A minibinder against Nitrosocosmicus dihydrofolate reductase

The binder covered a surface of Nitrosocosmicus dihydrofolate reductase where strands, helices and loops brought together hydrophobic side chains and glycine-rich stretches of backbone, interspersed with charged residues.

Target sequence: MVKVSVFIGTSLDGFIARENGDIDWLDDANKQVTPGEDFGFKSFLESVDQIIMGRKTFDQVMNFDNWPYNNTKMIVLTSKNIEIPEKLRETVTTSNTSSPEQLIKELSDQSINHIYIDGGIVIQDFLSARLVDEITVTIVPILIGKGKSFTGLLLKDSSLKHLKTTVYNFGFVQIKYKINK

Starting binder, 66 residues: MKFDDDFVNFFLYLYLYQMARQAWEELQKSLKSGSSDDEETEKLLKKALRYYRQARRFLERYRESQ

This is the structural model for those sequences.
Amino acid sequence: MVKVSVFIGTSLDGFIARENGDIDWLDDANKQVTPGEDFGFKSFLESVDQIIMGRKTFDQVMNFDNWPYNNTKMIVLTSKNIEIPEKLRETVTTSNTSSPEQLIKELSDQSINHIYIDGGIVIQDFLSARLVDEITVTIVPILIGKGKSFTGLLLKDSSLKHLKTTVYNFGFVQIKYKINK
Amino acid sequence: MKFDDDFVNFFLYLYLYQMARQAWEELQKSLKSGSSDDEETEKLLKKALRYYRQARRFLERYRESQ
Repeated sequence: MVKVSVFIGTSLDGFIARENGDIDWLDDANKQVTPGEDFGFKSFLESVDQIIMGRKTFDQVMNFDNWPYNNTKMIVLTSKNIEIPEKLRETVTTSNTSSPEQLIKELSDQSINHIYIDGGIVIQDFLSARLVDEITVTIVPILIGKGKSFTGLLLKDSSLKHLKTTVYNFGFVQIKYKINK
Repeated sequence: MKFDDDFVNFFLYLYLYQMARQAWEELQKSLKSGSSDDEETEKLLKKALRYYRQARRFLERYRESQ
């Protein structure tokens, strides 16, 4: 049995960006955060056996000098040939699978216990397909009114079981939920 | 493939930004104390600049992908 997790930030009203993709609304909120606060991301990554990531998200990070995902194996979902930097070739592979469900089953059969998925479309698709077991949301204390939602279109409601809330003294709130299947 | 038209959530940007701020504060403390040697000061400076550049490049590429 494998756990599939999402770890994201949103505005209070559930958006990850303005409709045009801007994240300018973070500027003032970022100033309130304690420098060095990681919102538990480092500890979360230590619990993760496998990352599945969308191609444009991978494009953002692939040339970083300080690779933030340690030695955790990563699958980049893409139909494109991408040139993976040599330092990442032992940990990063690509997949053009048409069946995320089958990919997760194959990983579970390989004794992978915890999968972290990232990328806006990957998250939306896996949520819609009911493949996500757990979501951690860091809520930025701002309302932006409309924008890009992390859920996308859901054909059925997904009920949640509360697991944990962390309240930060600078106004951010992090909530962890289990997604009932 | 639909995953090729992915869009980025901002959590990693937030993380990198806070790491850059922390590294910058460590450098400032070292300089104000007057106890730093040149090698340690350069190490702290490189750390702060590395995180800052990563956060900036994340934001610039994020905007280009939109």

The binder met this surface with an N-terminal loop and two helices. All structures and effects on binding were computed predictions, and none was measured. Each round altered the parent sequence, meaning the best design up to that point.

In round 1, variant L12W had lower predicted affinity than the parent sequence. This first-helix leucine had rested against target V61 and P68. Tryptophan also reached target F41, F64 and Y69, hydrogen bonding to the last, but binder F11 and Y15 lost contact with target I8 and F41, respectively. Its bulk may have disturbed these neighbours, and leucine stayed.

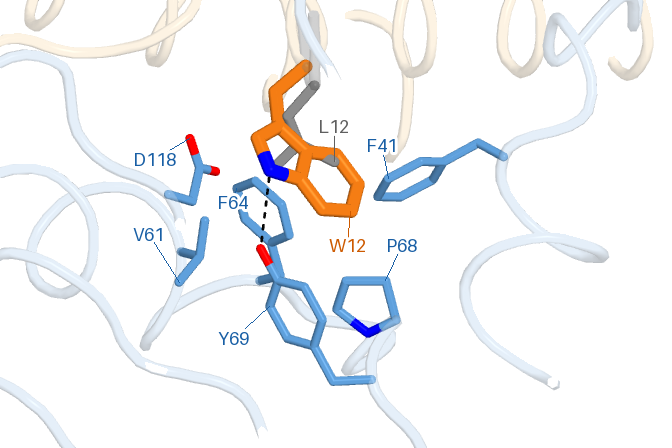
L12W, with the old side chain gray, the new one orange, and target residues including F41, P68 and Y69 blue. Each close-up shows one of several predicted models, with close polar atoms joined by dashes; the discussion ignores those that don't recur across predictions.

As a result of R61A in round 2, predicted affinity held about level. This second-helix position lost hydrogen bonds with target D59 and Q60, and alanine only grazed Q60. Those bonds apparently contributed little, and the parent sequence was retained.

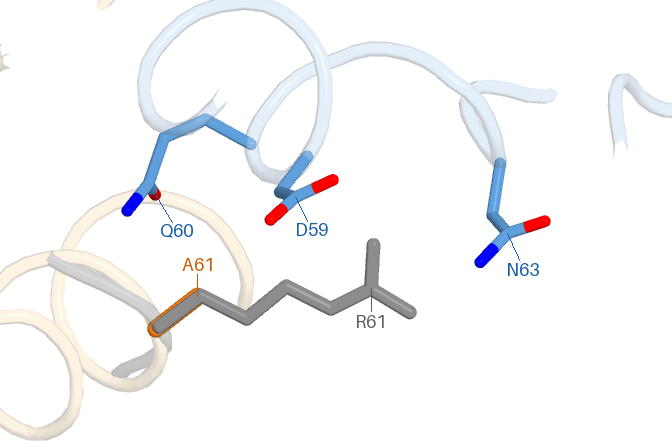
R61A beside target D59, Q60 and N63.

In the V8L variant of round 3, modelled recognition of the target was better. Valine in the binder's loop had touched target Q60, while the longer leucine also reached T57, probably filling the space more fully. The substitution was kept.

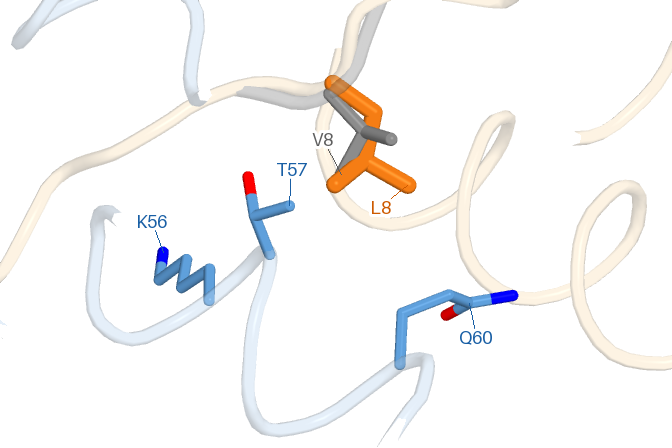
V8L beside target K56, T57 and Q60.

Relative to the parent sequence, D6S in round 4 made the predicted interaction far weaker. The loop aspartate had hydrogen bonded to target T57 and the backbone of G120 and I121, whereas serine merely brushed I121. Backbone amides are good partners for a carboxylate, which a short, neutral serine presumably could not replace. Aspartate stayed.

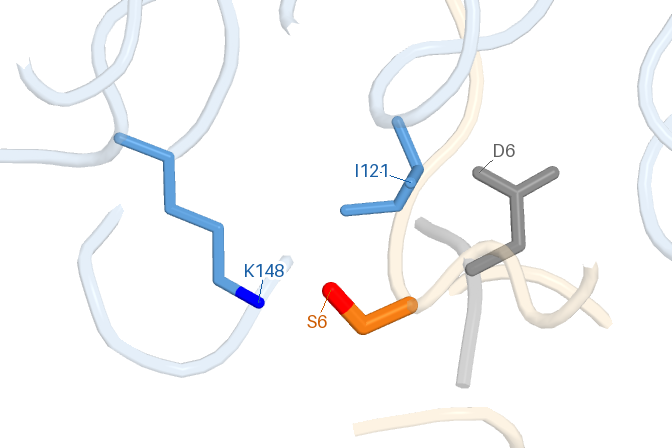
D6S near target I121 and K148, with the old binder laid onto the new pose.

For D4Q+F10S+Q22W+Q66D in round 5, the computation gave far weaker binding. Binder residue 4 lost its hydrogen bonds to target T78 and S79. Serine at first-helix position 10 exchanged packing against target I16, W25, L26 and V140 for a hydrogen bond to the G9 backbone. Binder W22 still met target G36, while D66 had no lasting partner. No single loss could be blamed, and the set was dropped.

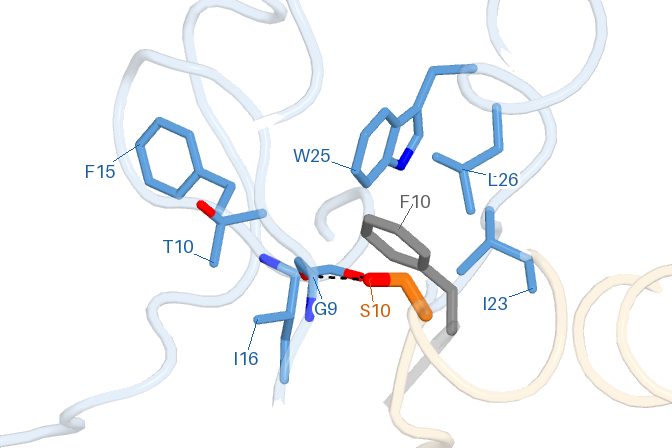
F10S among target G9, I16, W25 and L26.

In round 6, variant N9L had higher predicted affinity. The loop asparagine had hydrogen bonded to target D118 and the target F7 backbone. Leucine instead lay against target I16, G120 and I123, suggesting that nonpolar packing was worth more here than polar bonds, which require shedding water. N9L was carried forward.

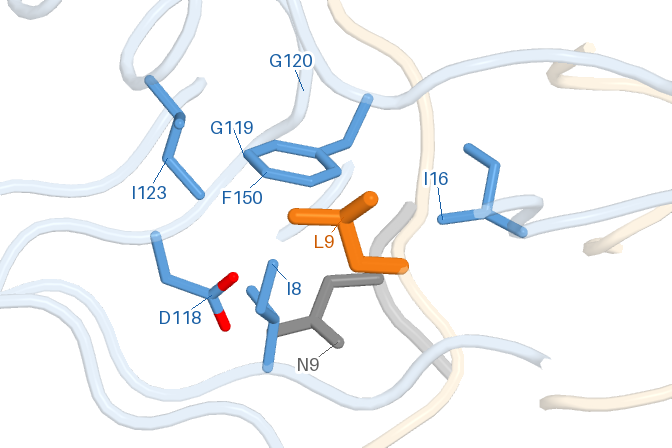
N9L among target I16, D118, G120 and I123.

With Q18N in round 7, expected affinity held roughly steady. The shorter first-helix amide lost a hydrogen bond to the target N30 backbone but kept its contact with V33 and its backbone bond to G36. The lost bond seemed dispensable, though glutamine remained in the parent sequence.

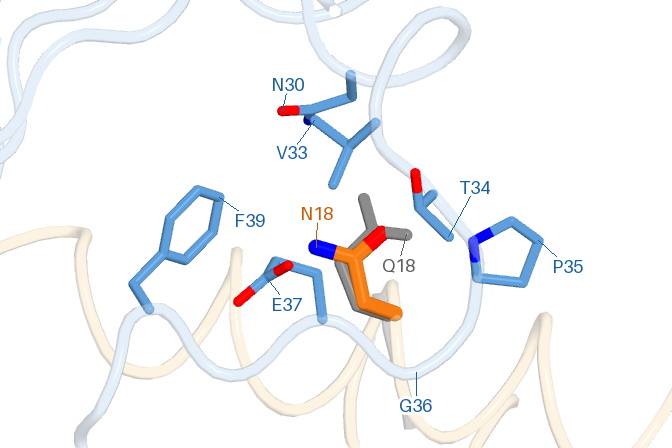
Q18N near target N30, V33 and G36.

In round 8, L12W was tried on the updated parent sequence, and predicted recognition was far poorer. Leucine had touched target F64 and P68, and tryptophan added F41, V61 and Y69. Again binder F11 and Y15 lost contacts, suggesting that a residue's own gains can come at its neighbours' expense. It was discarded.

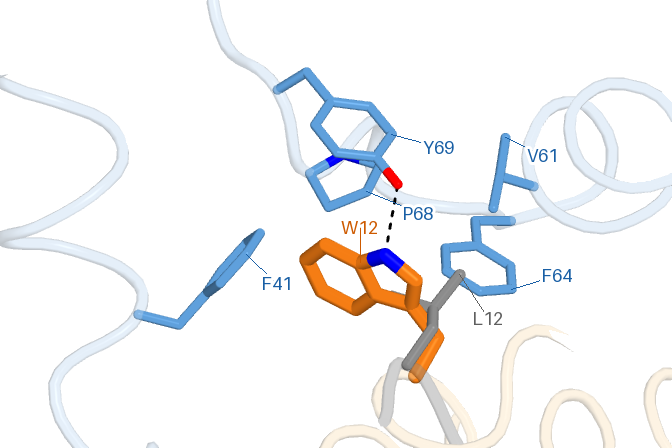
L12W among target F41, V61, F64, P68 and Y69.

Relative to the parent sequence, F11L in round 9 made the modelled interaction far weaker. The first-helix phenylalanine had nestled among target F7, I8, F39 and F41. The variant could not be placed reliably, so its contacts were unknown, but this aromatic pocket plausibly needed a large, flat ring. Phenylalanine stayed.

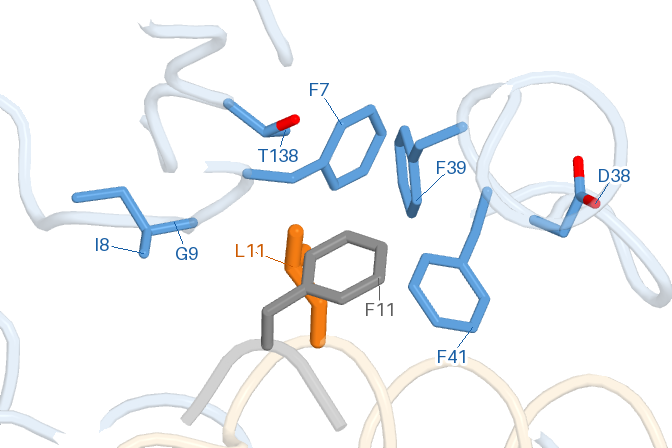
F11L with target F7, I8, F39 and F41.

Computed binding for K2Q+D4V+L16M+Q18L in round 10 was far weaker. In the parent sequence, K2 and D4 had formed salt bridges with target D125 and R55, L16 had touched target F64, and Q18 had bonded to the target N30 backbone. Removing both loop charges may have mattered, but no trustworthy arrangement emerged to explain the result. The set was rejected.

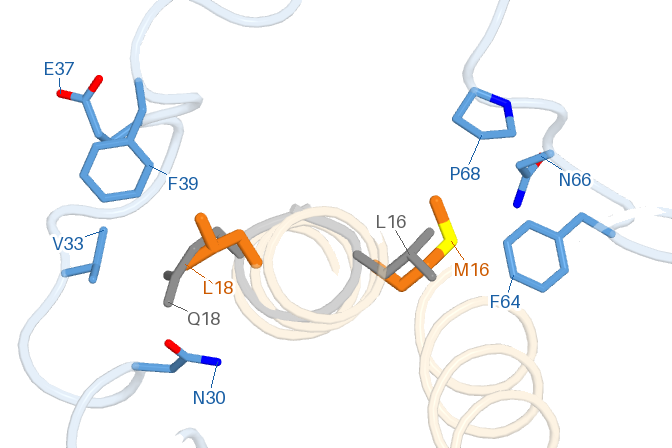
Q18L and L16M with target N30, V33 and F64.

In round 11, variant F3Y+F10L+L14I+Q54E had higher predicted affinity. In the loop, tyrosine preserved the ring's packing and added a hydrogen bond to target D125. In the first helix, L10 kept target W25 and L26, gaining I23 while losing T10, I16 and V140, and I14 added target F39. In the second helix, E54 retained hydrogen bonds to the target backbone but put a negative charge near target D65, a possible cost. All four were carried forward, their separate contributions unresolved.

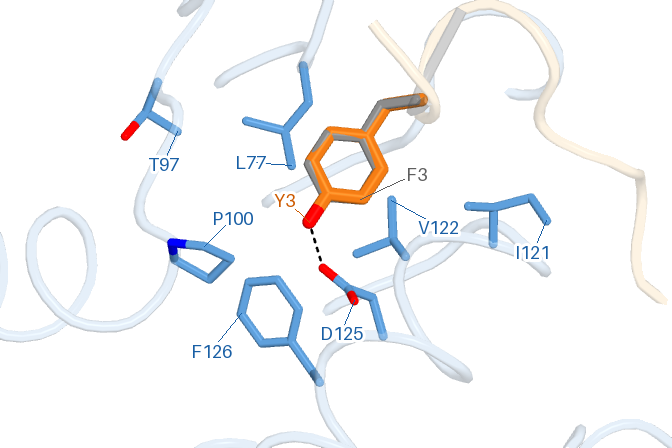
F3Y among target L77, I121, V122 and D125.

As a result of Y62Q in round 12, predicted affinity fell sharply. The second-helix tyrosine had leaned on target I23 and hydrogen bonded to the I16 backbone. Glutamine offered only a bond to the target G21 backbone, probably too little to replace the ring and its hydroxyl. Tyrosine was retained.

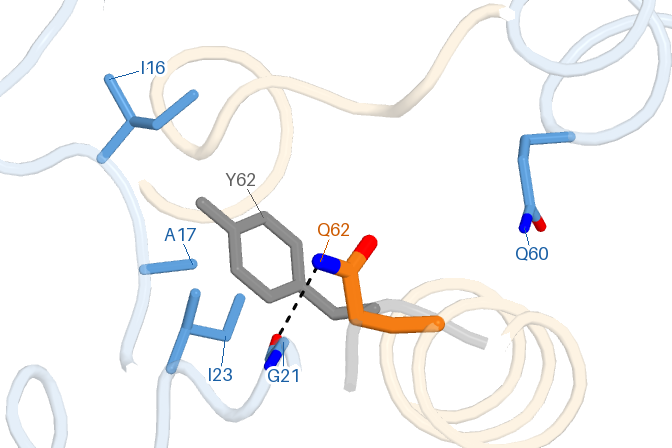
Y62Q beside target I16, G21 and I23.

In the F11N+Y13R+Q18E+R57I variant of round 13, modelled recognition was far poorer. The set removed the binder F11 ring and that of Y13, which had covered target I23 and L26. It also charged position 18 and replaced R57, which had scarcely met the target. The variant had no dependable placement and was dropped. Round 9 made F11N a likely contributor, though it was not isolated.

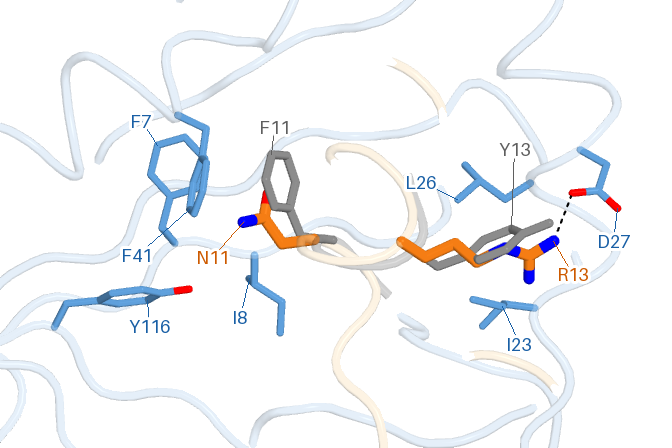
F11N and Y13R with target F7, I23, L26 and F41.

Relative to the parent sequence, M1I+K2Y+D6V+E54W in round 14 made the predicted interaction far weaker. Binder M1 had lain against target T78, S79 and N96, K2 had paired with target D125, and E54 had touched target F64. The new contacts were uncertain, but valine's side chain could not supply the hydrogen bonds of D6, a possible cause in light of round 4. None was kept.

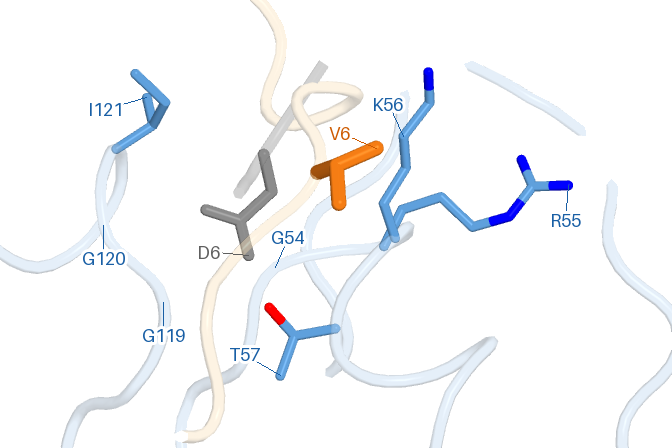
D6V with target T57, G119, G120 and I121.

For D4P+L9S+F11I+R21Y in round 15, computed binding was far weaker. The set removed the binder's D4 carboxylate, the nonpolar bulk of L9 and the F11 ring, along with R21, which had bonded to the target backbone at N30, K31 and V33. With no reliable structure, the causes remained unclear, and the parent sequence stood.

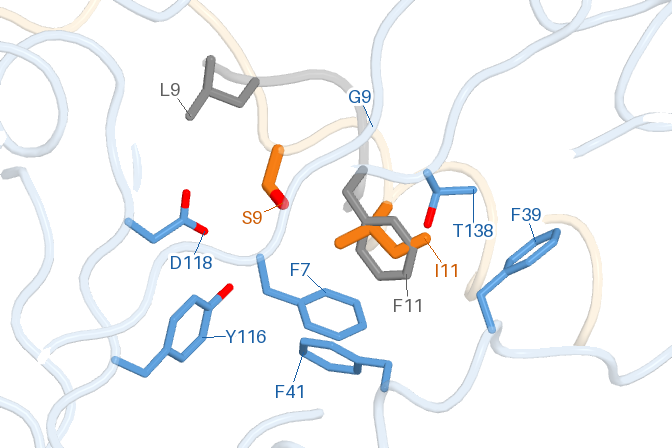
F11I and L9S with target F7, F39, F41 and D118.

The best design came from round 11 and carried F3Y+V8L+N9L+F10L+L14I+Q54E. It was predicted to bind far better than the start, with a confidently modelled interface.

Final sequence: MKYDDDFLLLFLYIYLYQMARQAWEELQKSLKSGSSDDEETEKLLKKALRYYREARRFLERYRESQ

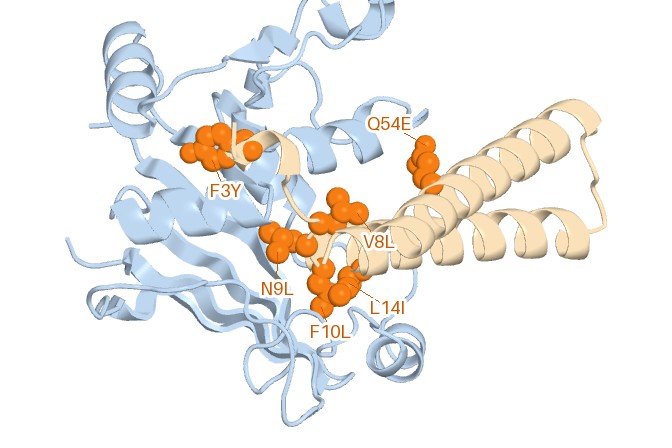
The final complex, with the target pale blue, the binder pale orange and side chains that differ from the start as orange spheres.

In the binder's loop, the predictions favored aspartate at 6 for target T57 and the backbone around G120, and leucines at 8 and 9 for packing. In the helices, they favored phenylalanine at 11 for the aromatic pocket and tyrosine at 62 against target I23. Support for tyrosine at 3, complementary charges at 2 and 4, and hydrophobic side chains at 10 and 14 came only from combined substitutions. Positions 18 and 61 tolerated shorter side chains. The predictions argued against tryptophan at 12, shrinking D6, or removing the rings at 11 and 62.